A nanobody against an RNA pseudouridine synthase

How do you get a small protein to hold on to a surface where greasy side chains lie right beside charged ones? That is the problem at this site on an RNA pseudouridine synthase from Planctomycetota. Leucines and valines on its strands are interspersed with arginines, glutamates and histidines, and any polar group that a binder covers gives up some of its water. The structures and binding outcomes here all come from computation, and none has been measured.

Here is the target, which may be one domain of the enzyme: MHEPRVLFERSGVIALAKPPGLATQAPPGIDSVERWLRGRLAPGAYLGIPHRLDRAVSGVLLMAATPRAARQLSRQFERRLVAKHYLAIVECRGDLPPSAAGAEWHDQVVKVPDEARARLADAAEGKLALTVARTLAADVPAAGRAILGLEPRTGRMHQLRLQAAARGLPIVGDRLYDPAADTDWSGPAAEAGIEPPIALHAWRIGFRDPDTGADVVAEVPLPDSWPAPARAAVS

And here is the starting nanobody: QVQLQESGGGLVQAGGSLRLSCKASGITFSIYIMTWYRQAPGKERELVALISRAGVTDTVDSVKGRFTISRDNVQNTVYLEMNNLKPEDTAVYYCNASAPGKWRDYWGQGTQVTVSS

Predicted complex (target, then binder):
Amino acid sequence: MHEPRVLFERSGVIALAKPPGLATQAPPGIDSVERWLRGRLAPGAYLGIPHRLDRAVSGVLLMAATPRAARQLSRQFERRLVAKHYLAIVECRGDLPPSAAGAEWHDQVVKVPDEARARLADAAEGKLALTVARTLAADVPAAGRAILGLEPRTGRMHQLRLQAAARGLPIVGDRLYDPAADTDWSGPAAEAGIEPPIALHAWRIGFRDPDTGADVVAEVPLPDSWPAPARAAVS
Amino acid sequence: QVQLQESGGGLVQAGGSLRLSCKASGITFSIYIMTWYRQAPGKERELVALISRAGVTDTVDSVKGRFTISRDNVQNTVYLEMNNLKPEDTAVYYCNASAPGKWRDYWGQGTQVTVSS
Repeated sequence: MHEPRVLFERSGVIALAKPPGLATQAPPGIDSVERWLRGRLAPGAYLGIPHRLDRAVSGVLLMAATPRAARQLSRQFERRLVAKHYLAIVECRGDLPPSAAGAEWHDQVVKVPDEARARLADAAEGKLALTVARTLAADVPAAGRAILGLEPRTGRMHQLRLQAAARGLPIVGDRLYDPAADTDWSGPAAEAGIEPPIALHAWRIGFRDPDTGADVVAEVPLPDSWPAPARAAVS
Repeated sequence: QVQLQESGGGLVQAGGSLRLSCKASGITFSIYIMTWYRQAPGKERELVALISRAGVTDTVDSVKGRFTISRDNVQNTVYLEMNNLKPEDTAVYYCNASAPGKWRDYWGQGTQVTVSS
């Protein structure tokens, strides 16, 4: 089992590597990145959480050690000033997006009431989900799979997972949005009724330093659990 | 070199209209997502309206129904049609261009819009 890792702390921002299968936040008594970090801070220390990654998703996560950093980061997310770059391994059951210019994925998305999932919706019902998708490597890590670079411009529930599956490019291991998902990606954790890890990684996040306004990029390398050909294709 | 040049700002009375333009050069305009932001005095810069590569638009609630974003990929220009202007719309309006795979967006220098009551 992998724990979170602190990448750096600056200007009240704590940049973390979130392992797949660990929630960002959870009810008391359930493990999460928040719980893990609070156990390493002084009792009563401030901790702000301006954004979240899905339990199944690995990668860079920003938290705030001060109320000022929390406000500044939250405003950047709300005003769409944060650049987010994801990597995914997908099953190739549909056409791959172009490698250079990418393809624009735009859909209307709505949360399914009383369920931890989303679905595509008609324009009158849903909210815009916009992603630019690029093929980074075809037939990697194996024939019938590919590595995509995904750059969401909106932050709807399960946006990347839902949009990829809708195009015949479901993220490997995503049993929620791919009925045909292979169970071998996730391993034994899936048997505990916990949503298993998927091949989706929050690779890099670009934001403004809350104190100085300087551009900052935080990056989490692909996890060792990803196949070596996939890790090599994006290094 | 990339340049974004805003124009069309000015002084207008409440209830009036303005049309902002942003002409782009040095980029393959058709693959860029174009956004208008604004920054009022003493406030943070905020998104106003976005137009995707495919022409899909997203407009913030405070200006929905009053502002319309559009693009002309032949003339490499994005527009913001602003109607029924209110004093709270007073701001510097900035054009923004986002490219696939790039960490930094391109920004124009801004154009002042002042709405008097």

We number the nanobody straight along its chain, without an antibody numbering scheme. Every change is to the nanobody, and each design is compared with the parent sequence, meaning the best one so far.

We begin with Leu50Asp/Val56Pro/Gly101Ser. In CDR2, Leu50 grazes the target's Arg80 and Leu130, and Val56 rests on its His106 and Leu128. In CDR3, the backbone of Gly101 hydrogen-bonds to target Glu151. This design is predicted to reduce affinity sharply, and the parent stays. No reliable binding arrangement emerges. A charge beside a leucine, a proline constraining the backbone and a side chain where glycine had none could each be responsible.

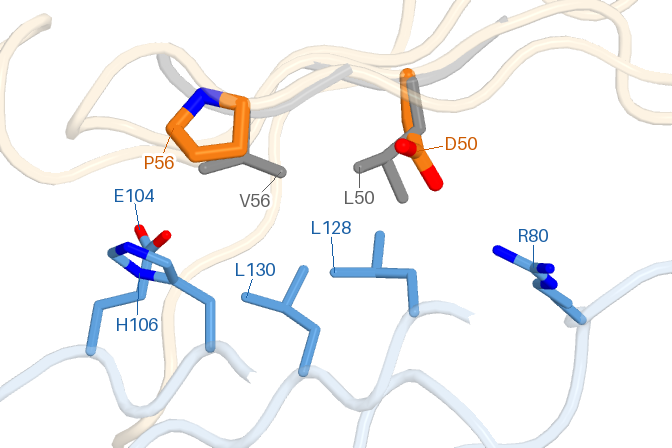
Leu50Asp and Val56Pro are laid onto the parent's pose near target Arg80, Glu104, His106, Leu128 and Leu130, with old side chains gray, new ones orange and target residues blue. Dashes in these pictures mark polar contacts in a single prediction; the text follows the consensus of the predictions, so the two can differ.

Next is Lys102Gln, at a CDR3 lysine that only brushes target His85. In the model it behaves as an improved binder and becomes the parent sequence. The glutamine lightly touches target Ala83 and His85, which explains little. Shedding a positive charge near an arginine-rich surface may help.

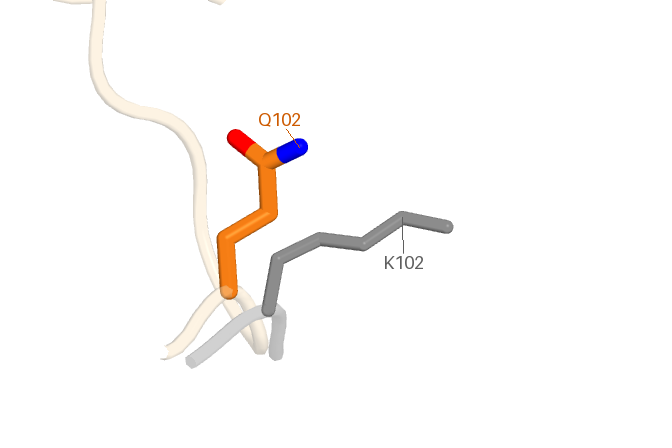
Lys102Gln is shown with no target residue close enough to be drawn.

Now take Ile33Leu/Arg104Phe. Ile33, in CDR1, lies against target Leu130 and Arg153, while Arg104, in CDR3, makes a salt bridge with target Asp215. Predicted binding is judged better, so both changes are carried forward. Leu33 keeps the Arg153 contact, and Phe104 just reaches target Arg208 and Asp215. Elsewhere, the binder's Leu50 settles onto target Arg80, and its Ala54 loses a backbone hydrogen bond to target Glu104. We cannot divide the credit, but the salt bridge appears dispensable.

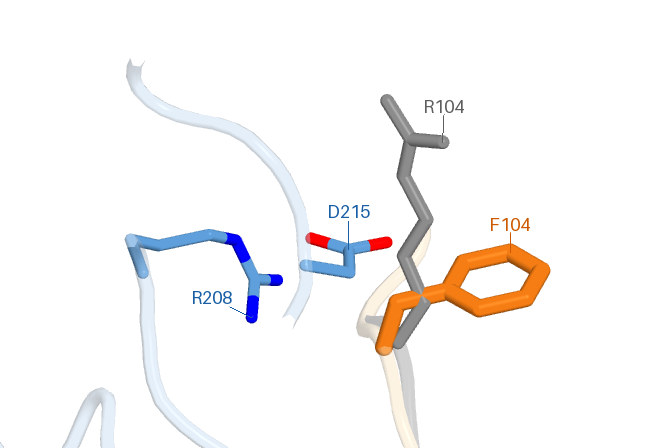
Arg104Phe is shown beside target Arg208 and Asp215.

Ala54Ser/Val56Tyr alters CDR2, where Ala54 skims target Glu104 and His106, and Val56 sits on target His106 and Leu128. The pair is predicted to reduce affinity, and we leave it behind. Ser54 does hydrogen-bond to Glu104, and Tyr56 to His106. But the binder's positions 56 and 58 both lose Leu128, and its Trp103 loses target Ala83. The new polar contacts may not repay that lost packing.

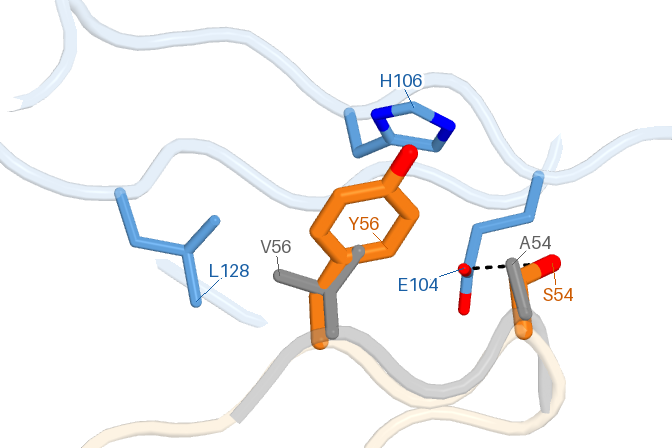
Ala54Ser and Val56Tyr are shown with target Glu104, His106 and Leu128.

In Leu33Lys/Val56Arg/Gln102Thr, we replace the leucine against target Arg153, the same valine, and the glutamine near target Ala83 and His85. Computationally, this behaves as a badly compromised binder and is dropped. The model cannot place it with confidence. A lysine beside Arg153 might be repelled, and an arginine may suit Leu128 poorly, though neither is tested alone.

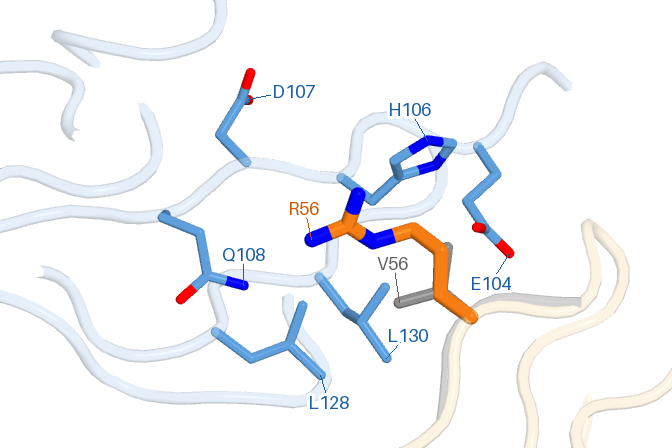
Val56Arg is laid onto the parent's pose among target Glu104, His106, Asp107, Gln108, Leu128 and Leu130.

Consider Ser98Asp, at a CDR3 serine that hydrogen-bonds to target Arg153. Its predicted binding is judged far worse, so the serine stays. Yet the aspartate forms a salt bridge with that very arginine. The contacts do not explain the loss; perhaps stripping water from a carboxylate here costs more than the pairing returns.

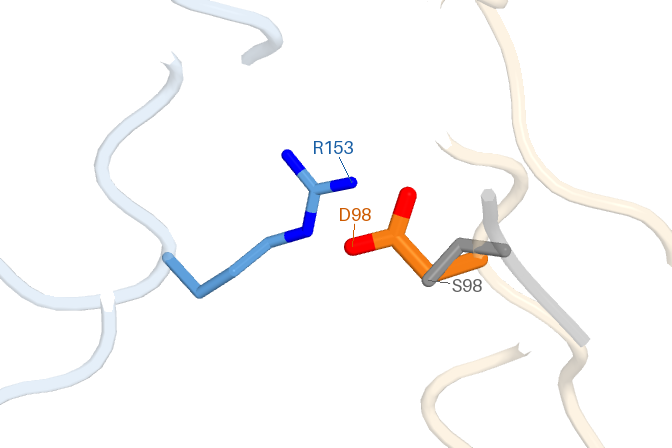
Ser98Asp is shown with target Arg153.

Then comes Leu33Phe/Ser52Thr/Asp105Leu. Leu33 leans on target Arg153, Ser52 in CDR2 hydrogen-bonds to target Glu104 and touches target Leu130, and Asp105 in CDR3 has no steady partner. We get a predicted fall in affinity, and the parent stands. Each new residue adds something on the target: Phe33 reaches Val132, Thr52 lies closer along Glu104, and Leu105 meets Leu81. The binder's Leu50, however, comes off target Arg80, so the extra bulk may disturb the fit.

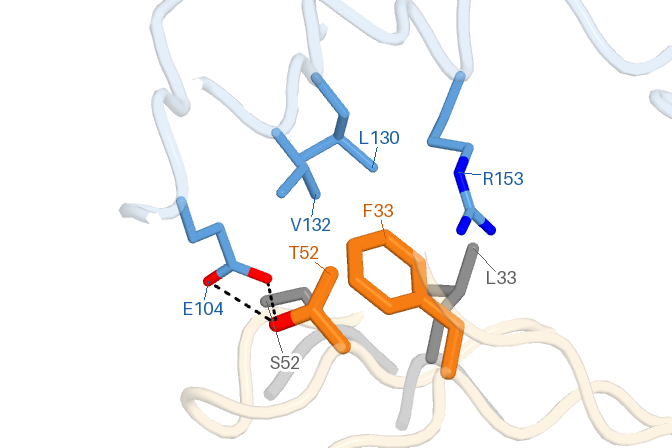
Leu33Phe and Ser52Thr are shown with target Glu104, Leu130, Val132 and Arg153.

Ile31Tyr changes a CDR1 residue with no lasting target contact. In the calculation it behaves as a compromised binder, and Ile31 is retained. The tyrosine reaches target Ala101, and the binder's Ala54 regains its backbone bond to target Glu104. Nothing in those contacts accounts for the decline.

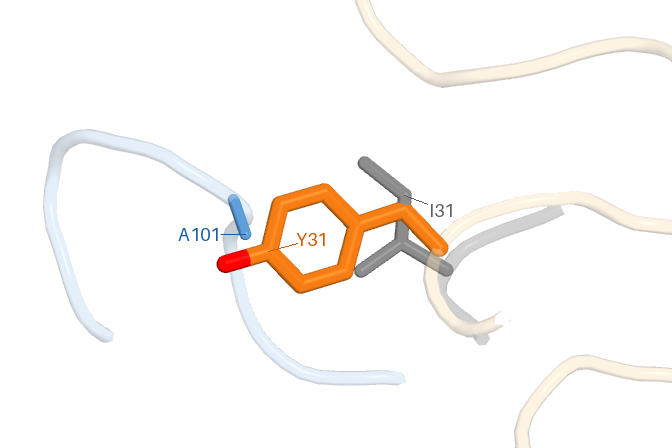
Ile31Tyr is shown with target Ala101.

With Leu33Ile/Phe104Leu, we restore the original residue beside target Arg153 and replace the ring near target Arg208 and Asp215. Modelled binding is judged worse, and neither change is kept. Ile33 still meets Arg153, while Leu104 only grazes Asp215. The framework contacts rearrange, bringing the binder's Arg45 close to the like-charged Arg208, and its Leu50 leaves target Arg80. Leucine at 33, the ring at 104, or both seem to matter.

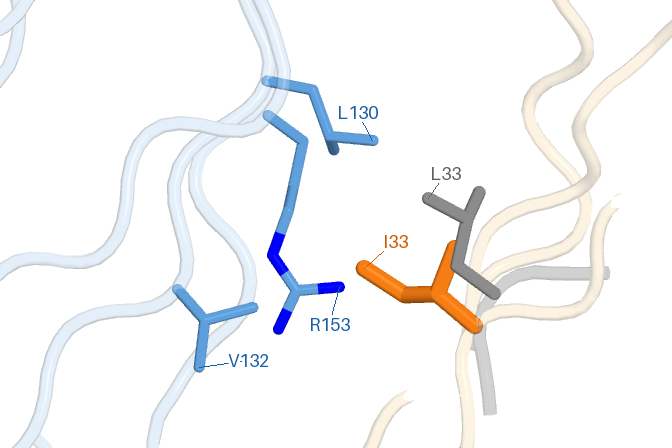
Leu33Ile is shown with target Leu130, Val132 and Arg153.

Now Pro100Lys, at a CDR3 proline resting on target Val132. This is predicted to reduce affinity greatly, so the parent remains. No dependable pose is found. A long, positive side chain probably fits badly by a valine with target Arg134 and Arg153 nearby.

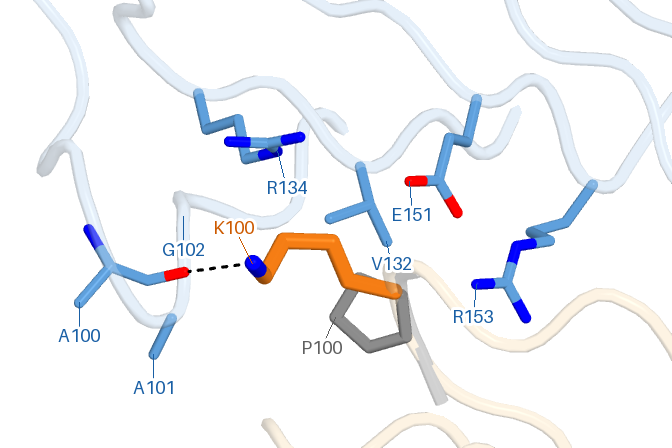
Pro100Lys is laid onto the parent's pose near target Ala100, Ala101, Gly102, Val132, Arg134, Glu151 and Arg153.

Trp103Ile replaces the CDR3 tryptophan spread across target Ala83, His85, Arg204, Ile205, Gly206 and Val217. The model treats it as an improved binder, and it becomes the parent sequence. Isoleucine keeps all those neighbors except Ile205. In the framework, Tyr37 gains a hydrogen bond to the backbone of target Arg80 and Glu44 one to target Gln72, although Arg45 loses its bond to target Arg79 and nears target Arg208. A compact nonpolar group may cover this patch while letting the nanobody seat more comfortably.

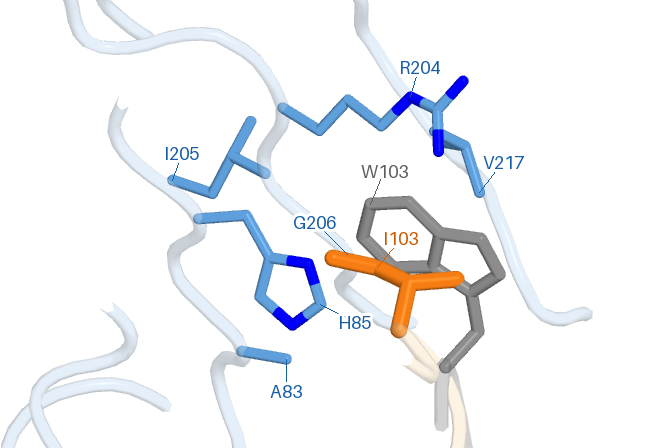
Trp103Ile is shown with target Ala83, His85, Arg204, Ile205, Gly206 and Val217.

We turn to Ser52Asn/Pro100Ala/Asp105Asn. Ser52 contacts target Glu104 and Leu130, Pro100 lies on target Ala101 and Val132, and Asp105 is still unpartnered. Predicted binding is judged better, and all three go forward. Asn52 keeps the hydrogen bond to Glu104 and lies against it, Ala100 meets target Arg134, and Asn105 brushes target Arg153. The whole pose shifts: the binder's Leu33 moves from Arg153 to Glu104, and its Tyr37 now bonds to the Arg153 backbone. The gain may come from this reseating, and no single change can claim it.

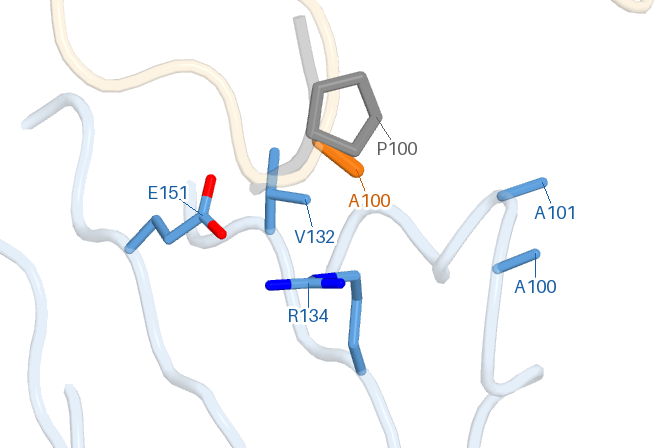
Pro100Ala is shown with target Ala100, Ala101, Val132, Arg134 and Glu151.

Ala100Asn changes that alanine against target Arg134. It is predicted to reduce affinity steeply, and alanine stays. The model finds no convincing complex. Since proline and alanine work here while lysine and asparagine do not, the position seems to need something compact and nonpolar.

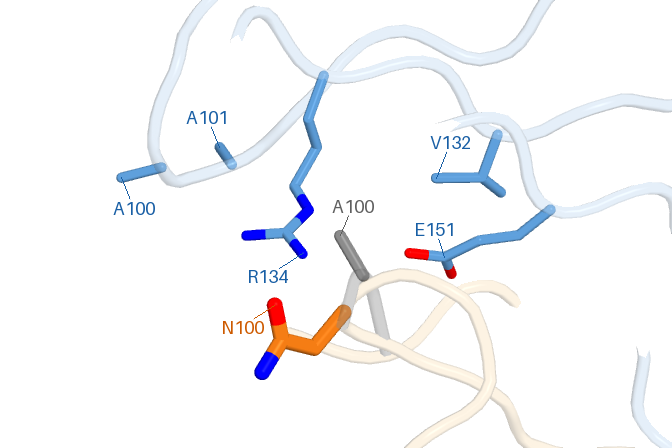
Ala100Asn is laid onto the parent's pose near target Ala100, Ala101, Val132, Arg134 and Glu151.

Next, Leu50Trp/Gly101Gln/Ile103Leu. Leu50 now rests on target His106 and Leu130, Gly101 holds its backbone bond to target Glu151, and Ile103 sits on target Val217. By prediction this is a severely compromised binder, and it is set aside. Again there is no trustworthy pose. Crowding at 50 or 101 is plausible, but the changes cannot be separated.

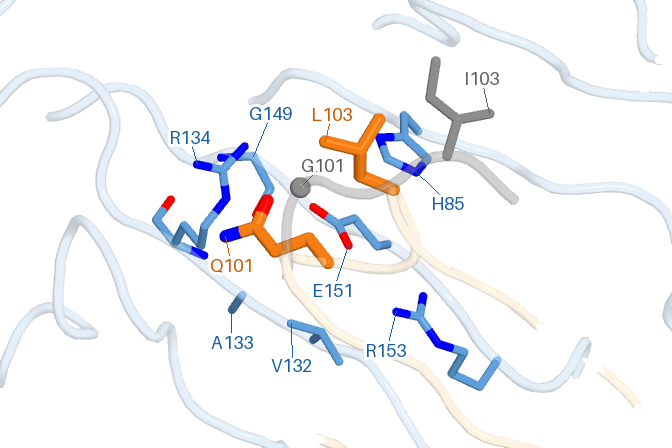
Gly101Gln and Ile103Leu are laid onto the parent's pose with target His85, Val132, Ala133, Arg134, Gly149, Glu151 and Arg153.

Ile103Asp changes only the isoleucine on target Val217. Its computed binding is judged far worse, so we keep isoleucine. The aspartate still touches Val217 and forms a salt bridge with target Arg204. Far away, however, the binder's Val60 and Asp61 lose contacts with target Lys127, Gln108 and Gly126. A charge on this largely nonpolar patch may be costly and may tilt the nanobody.

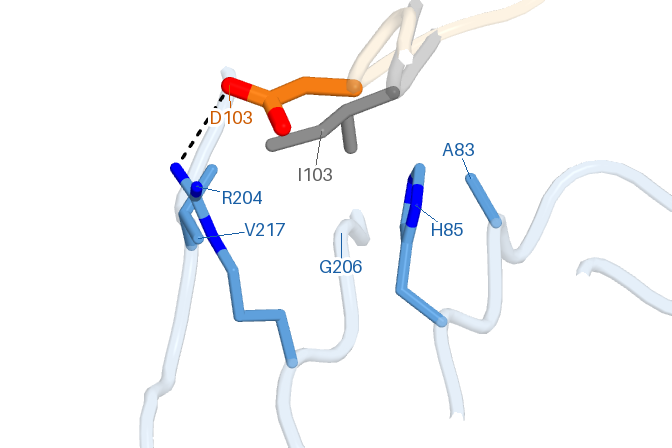
Ile103Asp is shown with target Ala83, His85, Arg204, Gly206 and Val217.

Now consider Val56Phe/Phe104Tyr. Val56 by this point just skims target His106, while Phe104 lies across target Gly206, Phe207, Asp215 and Val217. The prediction is a large loss of affinity, and the parent holds. Phe56 finds no steady partner. Tyr104 hydrogen-bonds to the backbones of target Phe207 and Val216, but the binder's Val60 and Asp61 lose contacts with target Lys127 and Gly126. Either change might be pulling that edge away.

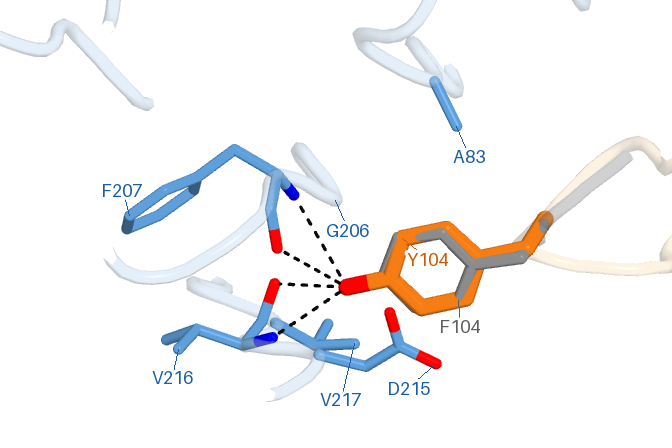
Phe104Tyr is shown with target Ala83, Gly206, Phe207, Asp215, Val216 and Val217.

The best design, then, carries Ile33Leu/Ser52Asn/Pro100Ala/Lys102Gln/Trp103Ile/Arg104Phe/Asp105Asn. It is predicted to bind far better than the start, with a confidently modelled interface.

Its sequence is: QVQLQESGGGLVQAGGSLRLSCKASGITFSIYLMTWYRQAPGKERELVALINRAGVTDTVDSVKGRFTISRDNVQNTVYLEMNNLKPEDTAVYYCNASAAGQIFNYWGQGTQVTVSS

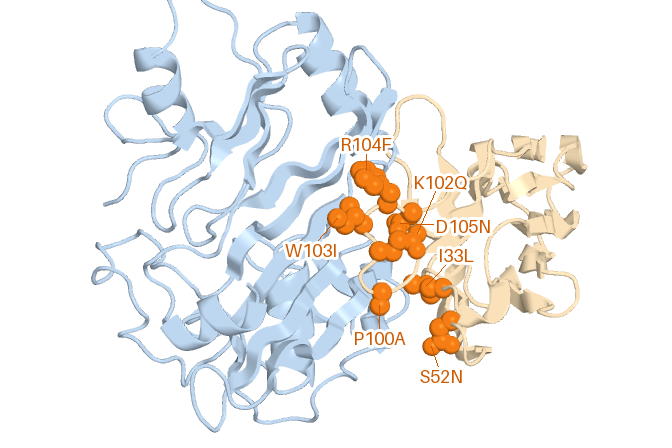
The final complex shows the target in pale blue and the binder in pale orange, with side chains that differ from the start as orange spheres.

So what does this target want? In CDR3, the predictions favor a neutral serine at 98 for target Arg153, a compact nonpolar residue at 100 by target Arg134, and isoleucine at 103 with phenylalanine at 104 over the patch around target Val217. They prefer glutamine to lysine at 102. They also support keeping Gly101, bonded to target Glu151, and Val56, though those are only ever replaced alongside other changes.

Elsewhere, the favored design sets Leu33 and Asn52 against target Glu104, and Leu50 and Asp58 against target His106. The framework carries much of the rest: Tyr37, Glu44, Arg45 and Trp107 gather around target Glu78 to Leu81, Leu47 covers target Leu128 and Leu130, and Val60 and Asp61 hold the target's Ala124 to Leu128 stretch.

The predictions disfavor aspartate at 98 or 103, even with an arginine to pair with, and larger polar residues at 100. They give little encouragement to extra aromatic bulk in CDR1 or CDR2. Above all, they favor side chains that let the whole nanobody sit well over those that simply add a hydrogen bond or a salt bridge.